The binder covered a compact patch on a helix-turn-helix domain-containing protein from Eubacteriales: the exposed face of a helix near the N-terminus, the short loop after it, and the start of the next helix. Leucine and valine gave this patch a greasy middle, with lysines and an arginine along its edges. All structures here were computed, and every effect reflects how a prediction rated the interface, with nothing measured at the bench.

Target sequence: MKVKLDLKSLKLEVVRSGYSINEIAERTGLARQTISKVLNNEIAVRPSTAGKIAKALGVDVKSIILE

Starting binder: MPGESPAERDERLRRLVELGREFAAILAERRSFRDPRYLRELDRVLRRLGRLDPELRELRREFRRAIGDPEAVERALDRILERLFRINKEVMNR

Co-folded model of the target and the binder:
């Protein structure tokens, strides 16, 4: 099962964090290419991936997913 | 920026990231785009951003022209957010 990310909210939270793609990759344990693809609105992701990104950004996963 | 050293560019981009954090924090309050106090708070940070980045200076002009039309304000803010997002990507790709 995959979830679509709310790219506008995600970009807002990335800017709010001040973290780079490299820092997000380090914090999530995901490849830099995966982070880059997610942030360019390329793919839906597994819920676990969305959770890792939300945790890295310090936000609830509900704030960065589309219902 | 013309005539800018790599060290000067790095410092400018770092300051843009910090101001971008301030801007995003205000935007995340999700107050009304009809509220002139909210728009003034956003513009105060945008003015500082525009002094550091010519593209943000132009986007601030768009934002200011949009005041009075909440949908146009939202579109201008979306473009500003996209530029700030790209700056984050650029600065921190080490």
């Amino acid at each position: 099962m995959k979830v679509k990310l709310d790219l506008k909210s995600l970009k807002l939270e990335v800017v709010r964090s001040g973290y780079s793609i490299n820092e997000i990759a380090e914090r999530t344990g995901l490849a830099r290419q995966t982070i880059s693809k997610v942030l360019n609105n390329e793919i839906a992701v597994r819920p676990s991936t969305a959770g890792k990104i939300a945790k890295a950004l310090g936000v609830d996963v509900k704030s960065i997913i589309l219902e | 920026m013309p005539g800018e050293s790599p060290a000067e560019r790095d410092e400018r981009l770092r300051r843009l990231v910090e101001l971008g954090r301030e801007f995003a924090a205000i935007l995340a309050e999700r107050r009304s785009f009809r509220d002139p106090r909210y728009l003034r708070e956003l513009d105060r940070v945008l003015r500082r951003l525009g002094r550091l980045d010519p593209e943000l200076r132009e986007l601030r002009r768009e934002f200011r022209r949009a005041i009075g039309d909440p949908e146009a304000v939202e579109r201008a803010l979306d473009r500003i957010l996209e530029r700030l997002f790209r700056i984050n990507k650029e600065v921190m790709n080490r």

The 94-residue minibinder met this surface with its first and fourth helices. Helix 1 lay along the target's L12, V15, R16 and G18, while helix 4 ran from the target's K8 and K11, over V14 and V15, to the loop around Y19. Each mutant was built on, and compared with, the best design so far, called the template. Mutations always refer to the binder.

L84F, in helix 4, made the modelled interaction much weaker. The leucine had rested against the target's V15, and the phenylalanine did the same without finding another partner. The contacts alone did not explain the loss, though a rigid aromatic ring may have been too bulky to sit comfortably beside that valine. The template kept its leucine.

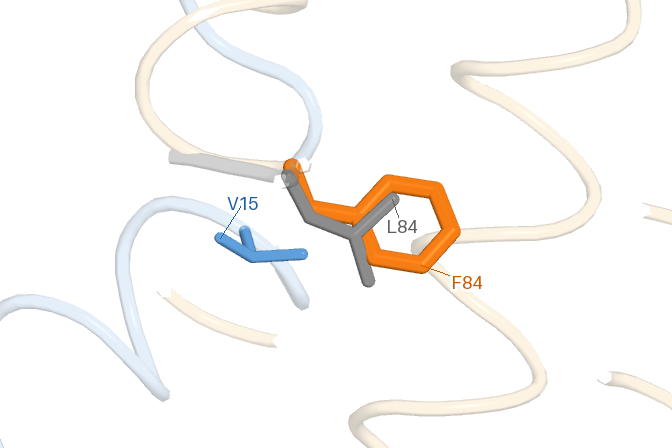
L84F beside the target's V15, with the old side chain in gray, the new one in orange and target residues in blue. Only one of the repeated predictions is pictured each time, with dashes for its possible hydrogen bonds; the discussion ignores those that don't recur across predictions.

With L56I, in helix 3, the prediction was essentially unchanged. Neither side chain made lasting contact with the target, so exchanging one isomer for another away from the interface probably altered little that the target could feel. The mutation was not kept.

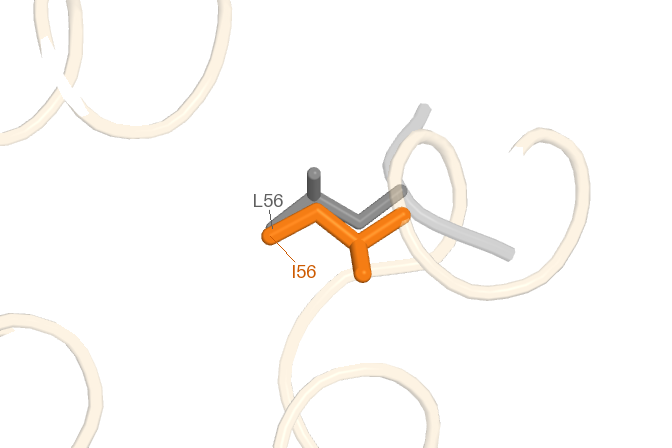
L56I, with no target residue near enough to be drawn.

Pairing L84F with N88L, one turn further along helix 4, put the mutant far behind in the prediction. The binder's N88 had hydrogen-bonded to the backbone of the target's V14 and Y19. Leucine, which has no polar side-chain atoms, could only lean against V14 and V15, while F84 again touched V15. Elsewhere, the binder's R21 gained a hydrogen bond to the target's R16 backbone, and its M92 settled against the target's N22. Since L84F had been very costly alone, the effect of N88L could not be read from this pair.

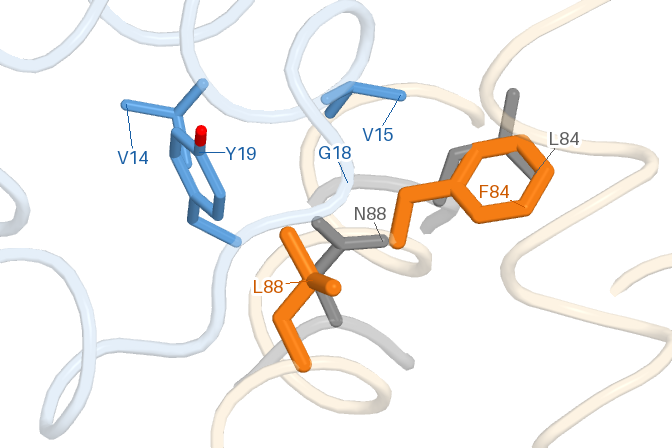
N88L and L84F with the target's V14, V15, G18 and Y19.

Predicted affinity fell when E74Q and E82P were made together in helix 4. The glutamates had formed salt bridges with the target's K8 and K11, respectively. The neutral Q74 only grazed K8, and P82 had no steady partner. Lost charge pairing was a plausible cause, as was a proline disturbing the helix, but the two mutations could not be separated. Both were dropped.

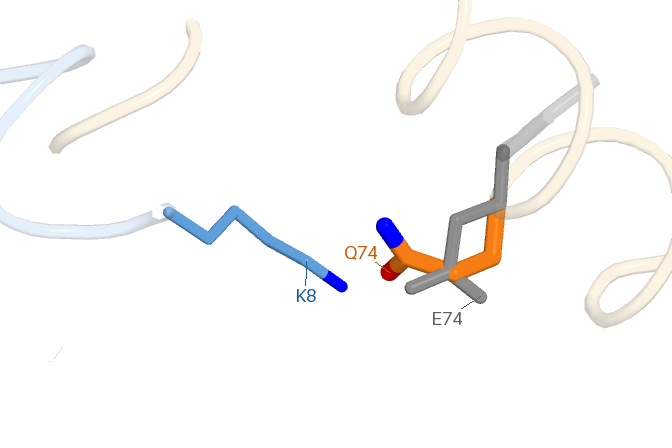
E74Q next to the target's K8.

A25S, in helix 1, left the modelled interaction about where it was. The alanine had only brushed the target's R16, and the slightly larger serine made fuller contact. That extra touch brought no evident benefit, so the template stayed as it was.

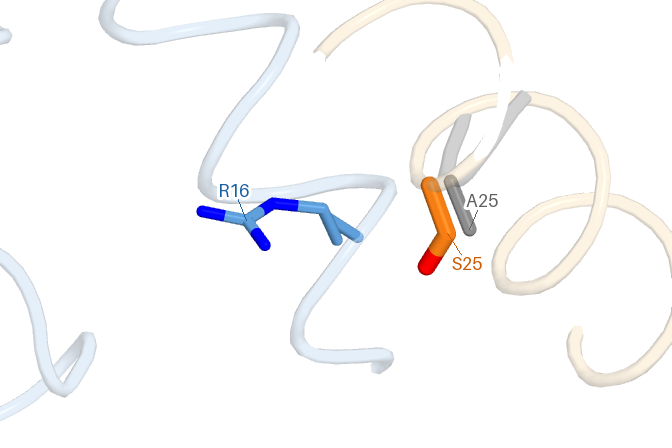
A25S next to the target's R16.

The combination of A24I in helix 1 and D78Y in helix 4 came out far behind in the prediction. In the template, A24 had nestled against the target's V15 and R16, and D78 had formed a salt bridge with K8. The mutant could not be placed on the target with confidence, leaving no new contacts to interpret. Crowding by the isoleucine, or the exchange of a charge for a large ring, could each have been responsible.

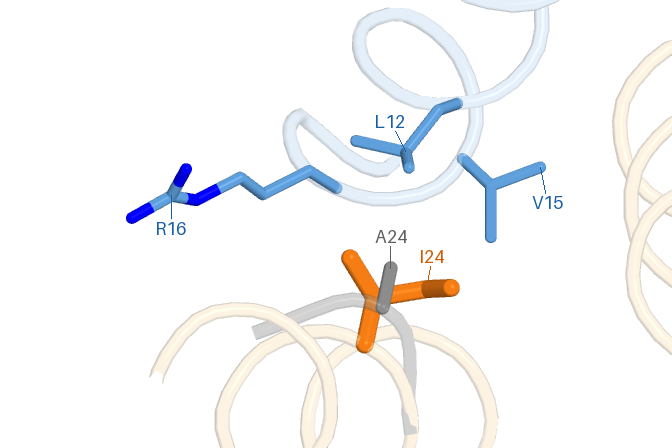
A24I with the target's L12, V15 and R16.

A28Y in helix 1, together with L81Q in helix 4, lowered predicted affinity sharply. Where A28 had touched the target's R16, the tyrosine kept that contact and added a hydrogen bond to E13. The binder's L81 had covered the target's L12 and V15, whereas glutamine kept L12, lost V15 and hydrogen-bonded to the K8 backbone. The new polar contacts may have been poor compensation for a thinner hydrophobic core, although the bulky tyrosine could also have contributed. Neither mutation was retained.

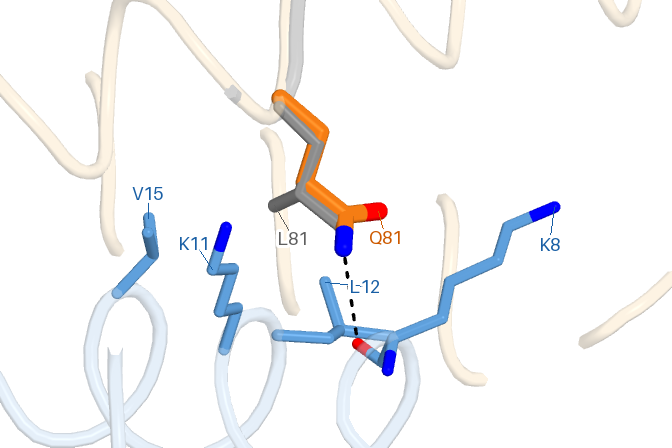
L81Q among the target's K8, K11, L12 and V15.

The modelled interaction got much weaker with F85G, in helix 4. The phenylalanine had spread across the target's K11, V14 and L39, while glycine, lacking a side chain, scarcely reached V15. The binder's M92 also lost touch with the target's S20. Removing the ring probably left a hydrophobic patch uncovered, and glycine may have loosened the helix too.

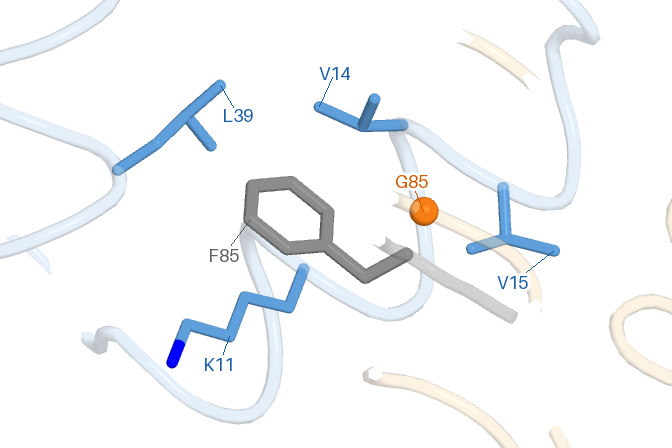
F85G with the target's K11, V14, V15 and L39.

L49A in helix 2, combined with K89N in helix 4, came out ahead in the prediction. Position 49 had no regular contact with the target before or after. At position 89, lysine had simply lain against the target's I21, and asparagine held that contact while adding a hydrogen bond to the I21 backbone. The contact between the binder's M92 and the target's S20 disappeared. A short amide suits exposed backbone, making K89N the likelier source of the gain, though an indirect effect of L49A was not excluded. Both mutations entered the template.

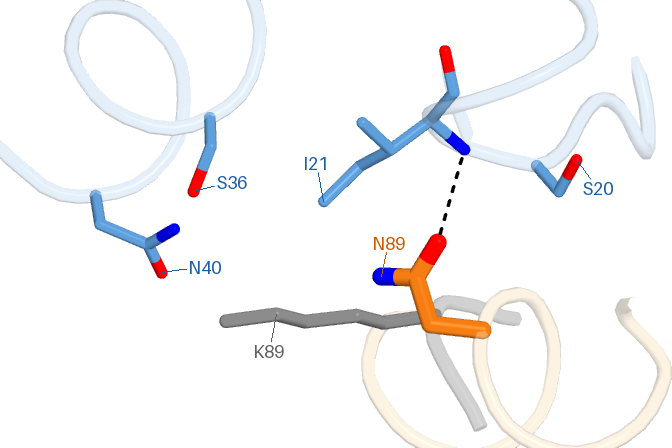
K89N with the target's S20, I21, S36 and N40.

On this new template, F85I raised predicted affinity. Isoleucine kept the contacts with the target's K11 and V14, gave up L39 and picked up V15. Its neighbours adjusted as well: the binder's D78 moved its salt bridge from K8 to K11, L81 came against K11, and N88 against Y19. Taken with the glycine result, this suggested that position 85 needed hydrophobic bulk, but that a compact, branched side chain seated the helix better than a ring. F85I was carried forward.

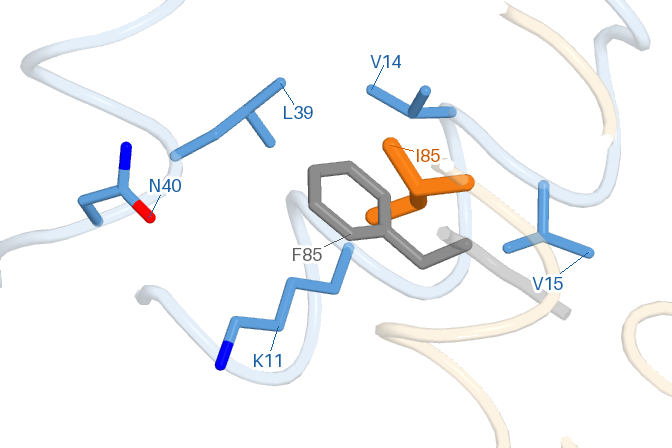
F85I with the target's K11, V14, V15, L39 and N40.

A24L, in helix 1, sent predicted affinity steeply down. The alanine had by now been tucked among the target's L12, V15 and R16, and with leucine in its place the prediction found no dependable binding arrangement. The likely reason was lack of room, since a methyl group lets two helices approach more closely than a leucine does. Such crowding would also fit the earlier mutant containing A24I. The alanine stayed.

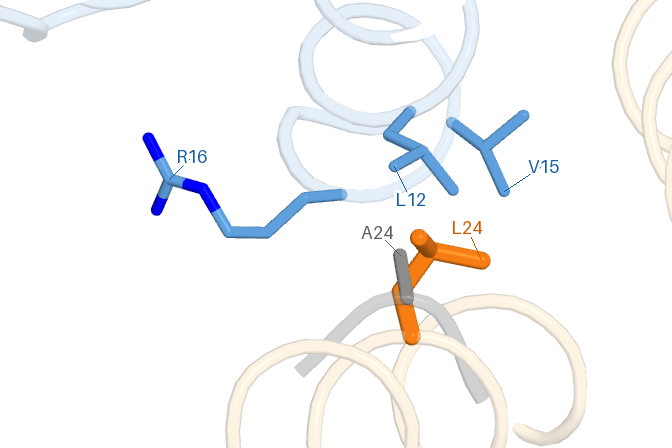
A24L with the target's L12, V15 and R16.

N88V, in helix 4, weakened the modelled interaction. The asparagine had touched the target's G18 and Y19 and hydrogen-bonded to the backbone of V14 and Y19. Valine lay against Y19 and S20, and the binder's M92 returned to S20, but those hydrogen bonds were gone. Where a helix ends, backbone groups are left without their usual partners, and an amide probably served them better than a nonpolar side chain could. The mutation was set aside.

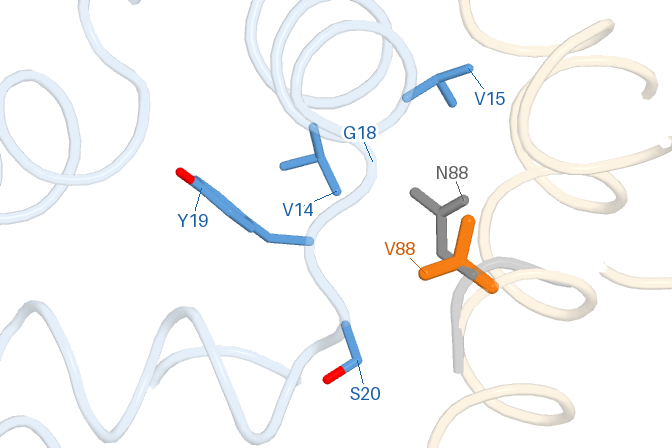
N88V with the target's V14, V15, G18, Y19 and S20.

A mutant carrying A24L plus R30A, in the loop after helix 1, finished far behind the template in the prediction. The binder's R30 had only skimmed the target's S9, while A24 had sat against L12, V15 and R16. Again, no trustworthy placement emerged. A24L alone had been enough to do this, so all that could be said of R30A was that it offered no rescue.

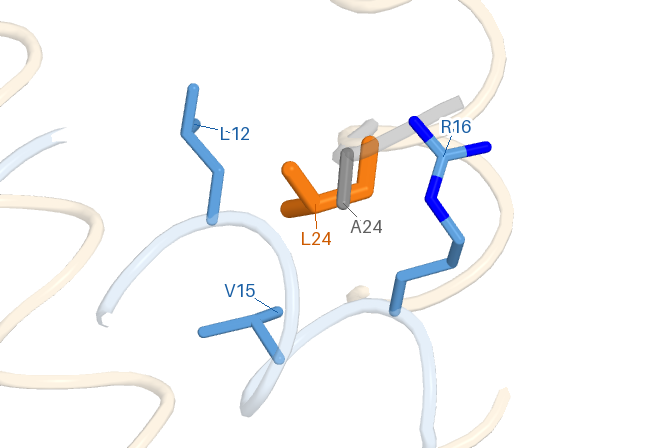
A24L, from the mutant that also carried R30A, with the target's L12, V15 and R16.

With N88Y and N89W side by side in helix 4, the modelled interaction became far weaker. Y88 touched the target's V14, G18 and Y19 and kept a hydrogen bond to the Y19 backbone, but lost the one to V14. W89 lay across I21 and L39 without the asparagine's bond to the I21 backbone. The binder's D78 swung back from K11 to K8, L81 left K11, and M92 met S20. The two large rings seemed to have shifted the helix while sacrificing backbone hydrogen bonds, though their shares of the damage were unknown. Both asparagines remained in the template.

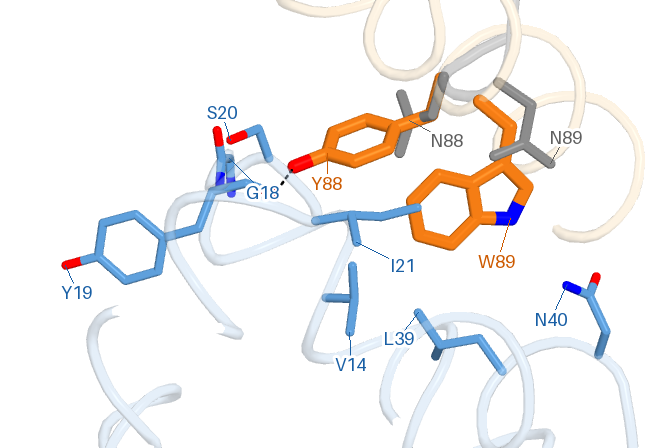
N88Y and N89W with the target's V14, G18, Y19, S20, I21, L39 and N40, the old binder laid onto the new pose.

A28G in helix 1 and E74P in helix 4 together left predicted affinity roughly level. The alanine's contacts with the target's L12 and R16 faded to a light touch, as did the glutamate's salt bridge with K8. Unless the mutations offset each other, neither contact was essential. This hinted that E82P had been the costlier half of the earlier E74Q and E82P pair, although the template had changed since. Neither A28G nor E74P was adopted.

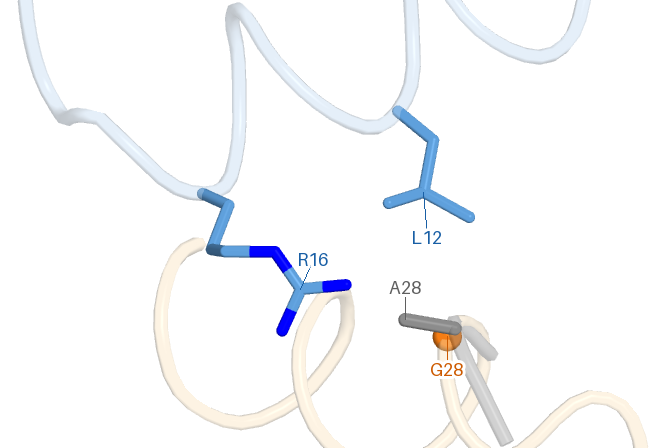
A28G with the target's L12 and R16.

M92Q, in the binder's C-terminal tail, made no real difference to the prediction. In this template the methionine had no persistent contact with the target, and the glutamine found none either, which probably explained the indifference. The template was unchanged.

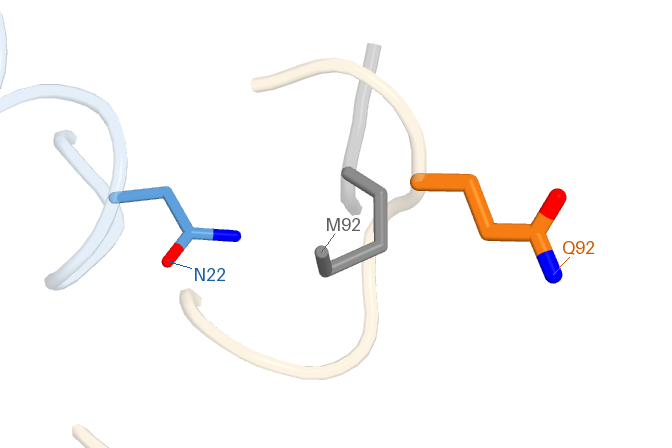
M92Q near the target's N22.

The best design overall carried L49A, K89N and F85I, and it came out far ahead of the starting binder in the prediction, with a confidently modelled interface.

Final binder: MPGESPAERDERLRRLVELGREFAAILAERRSFRDPRYLRELDRVLRRAGRLDPELRELRREFRRAIGDPEAVERALDRILERLIRINNEVMNR

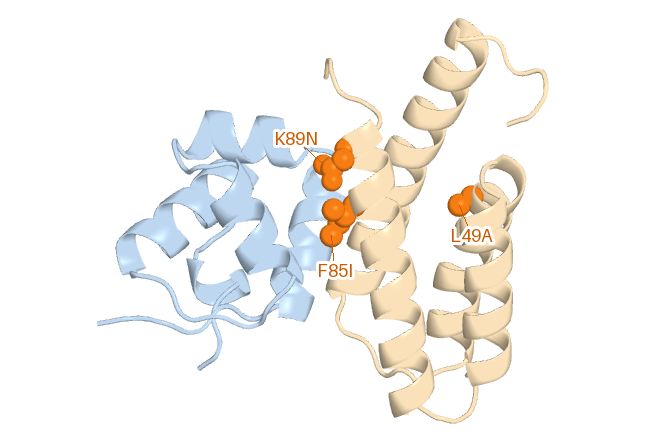
The whole final complex, with the target in pale blue, the binder in pale orange and the side chains that differ from the start as orange spheres.

For this target, the predictions favored a close-fitting aliphatic core around its L12, V14 and V15. On the binder, that meant a small alanine at 24, leucine at 84, isoleucine at 85 and, on less direct evidence, leucine at 81. Beside the core, they favored short amides reaching the target's backbone: N88 for V14 and Y19, and probably N89 for I21. The acidic D78 and E82 paired with the target's K11 in the best design, though neither was tested alone, while the bridge from E74 to K8 appeared dispensable. The changes to avoid were a larger side chain at 24, an aromatic ring at 84, glycine at 85, a nonpolar replacement at 88, and large rings at 88 and 89 together.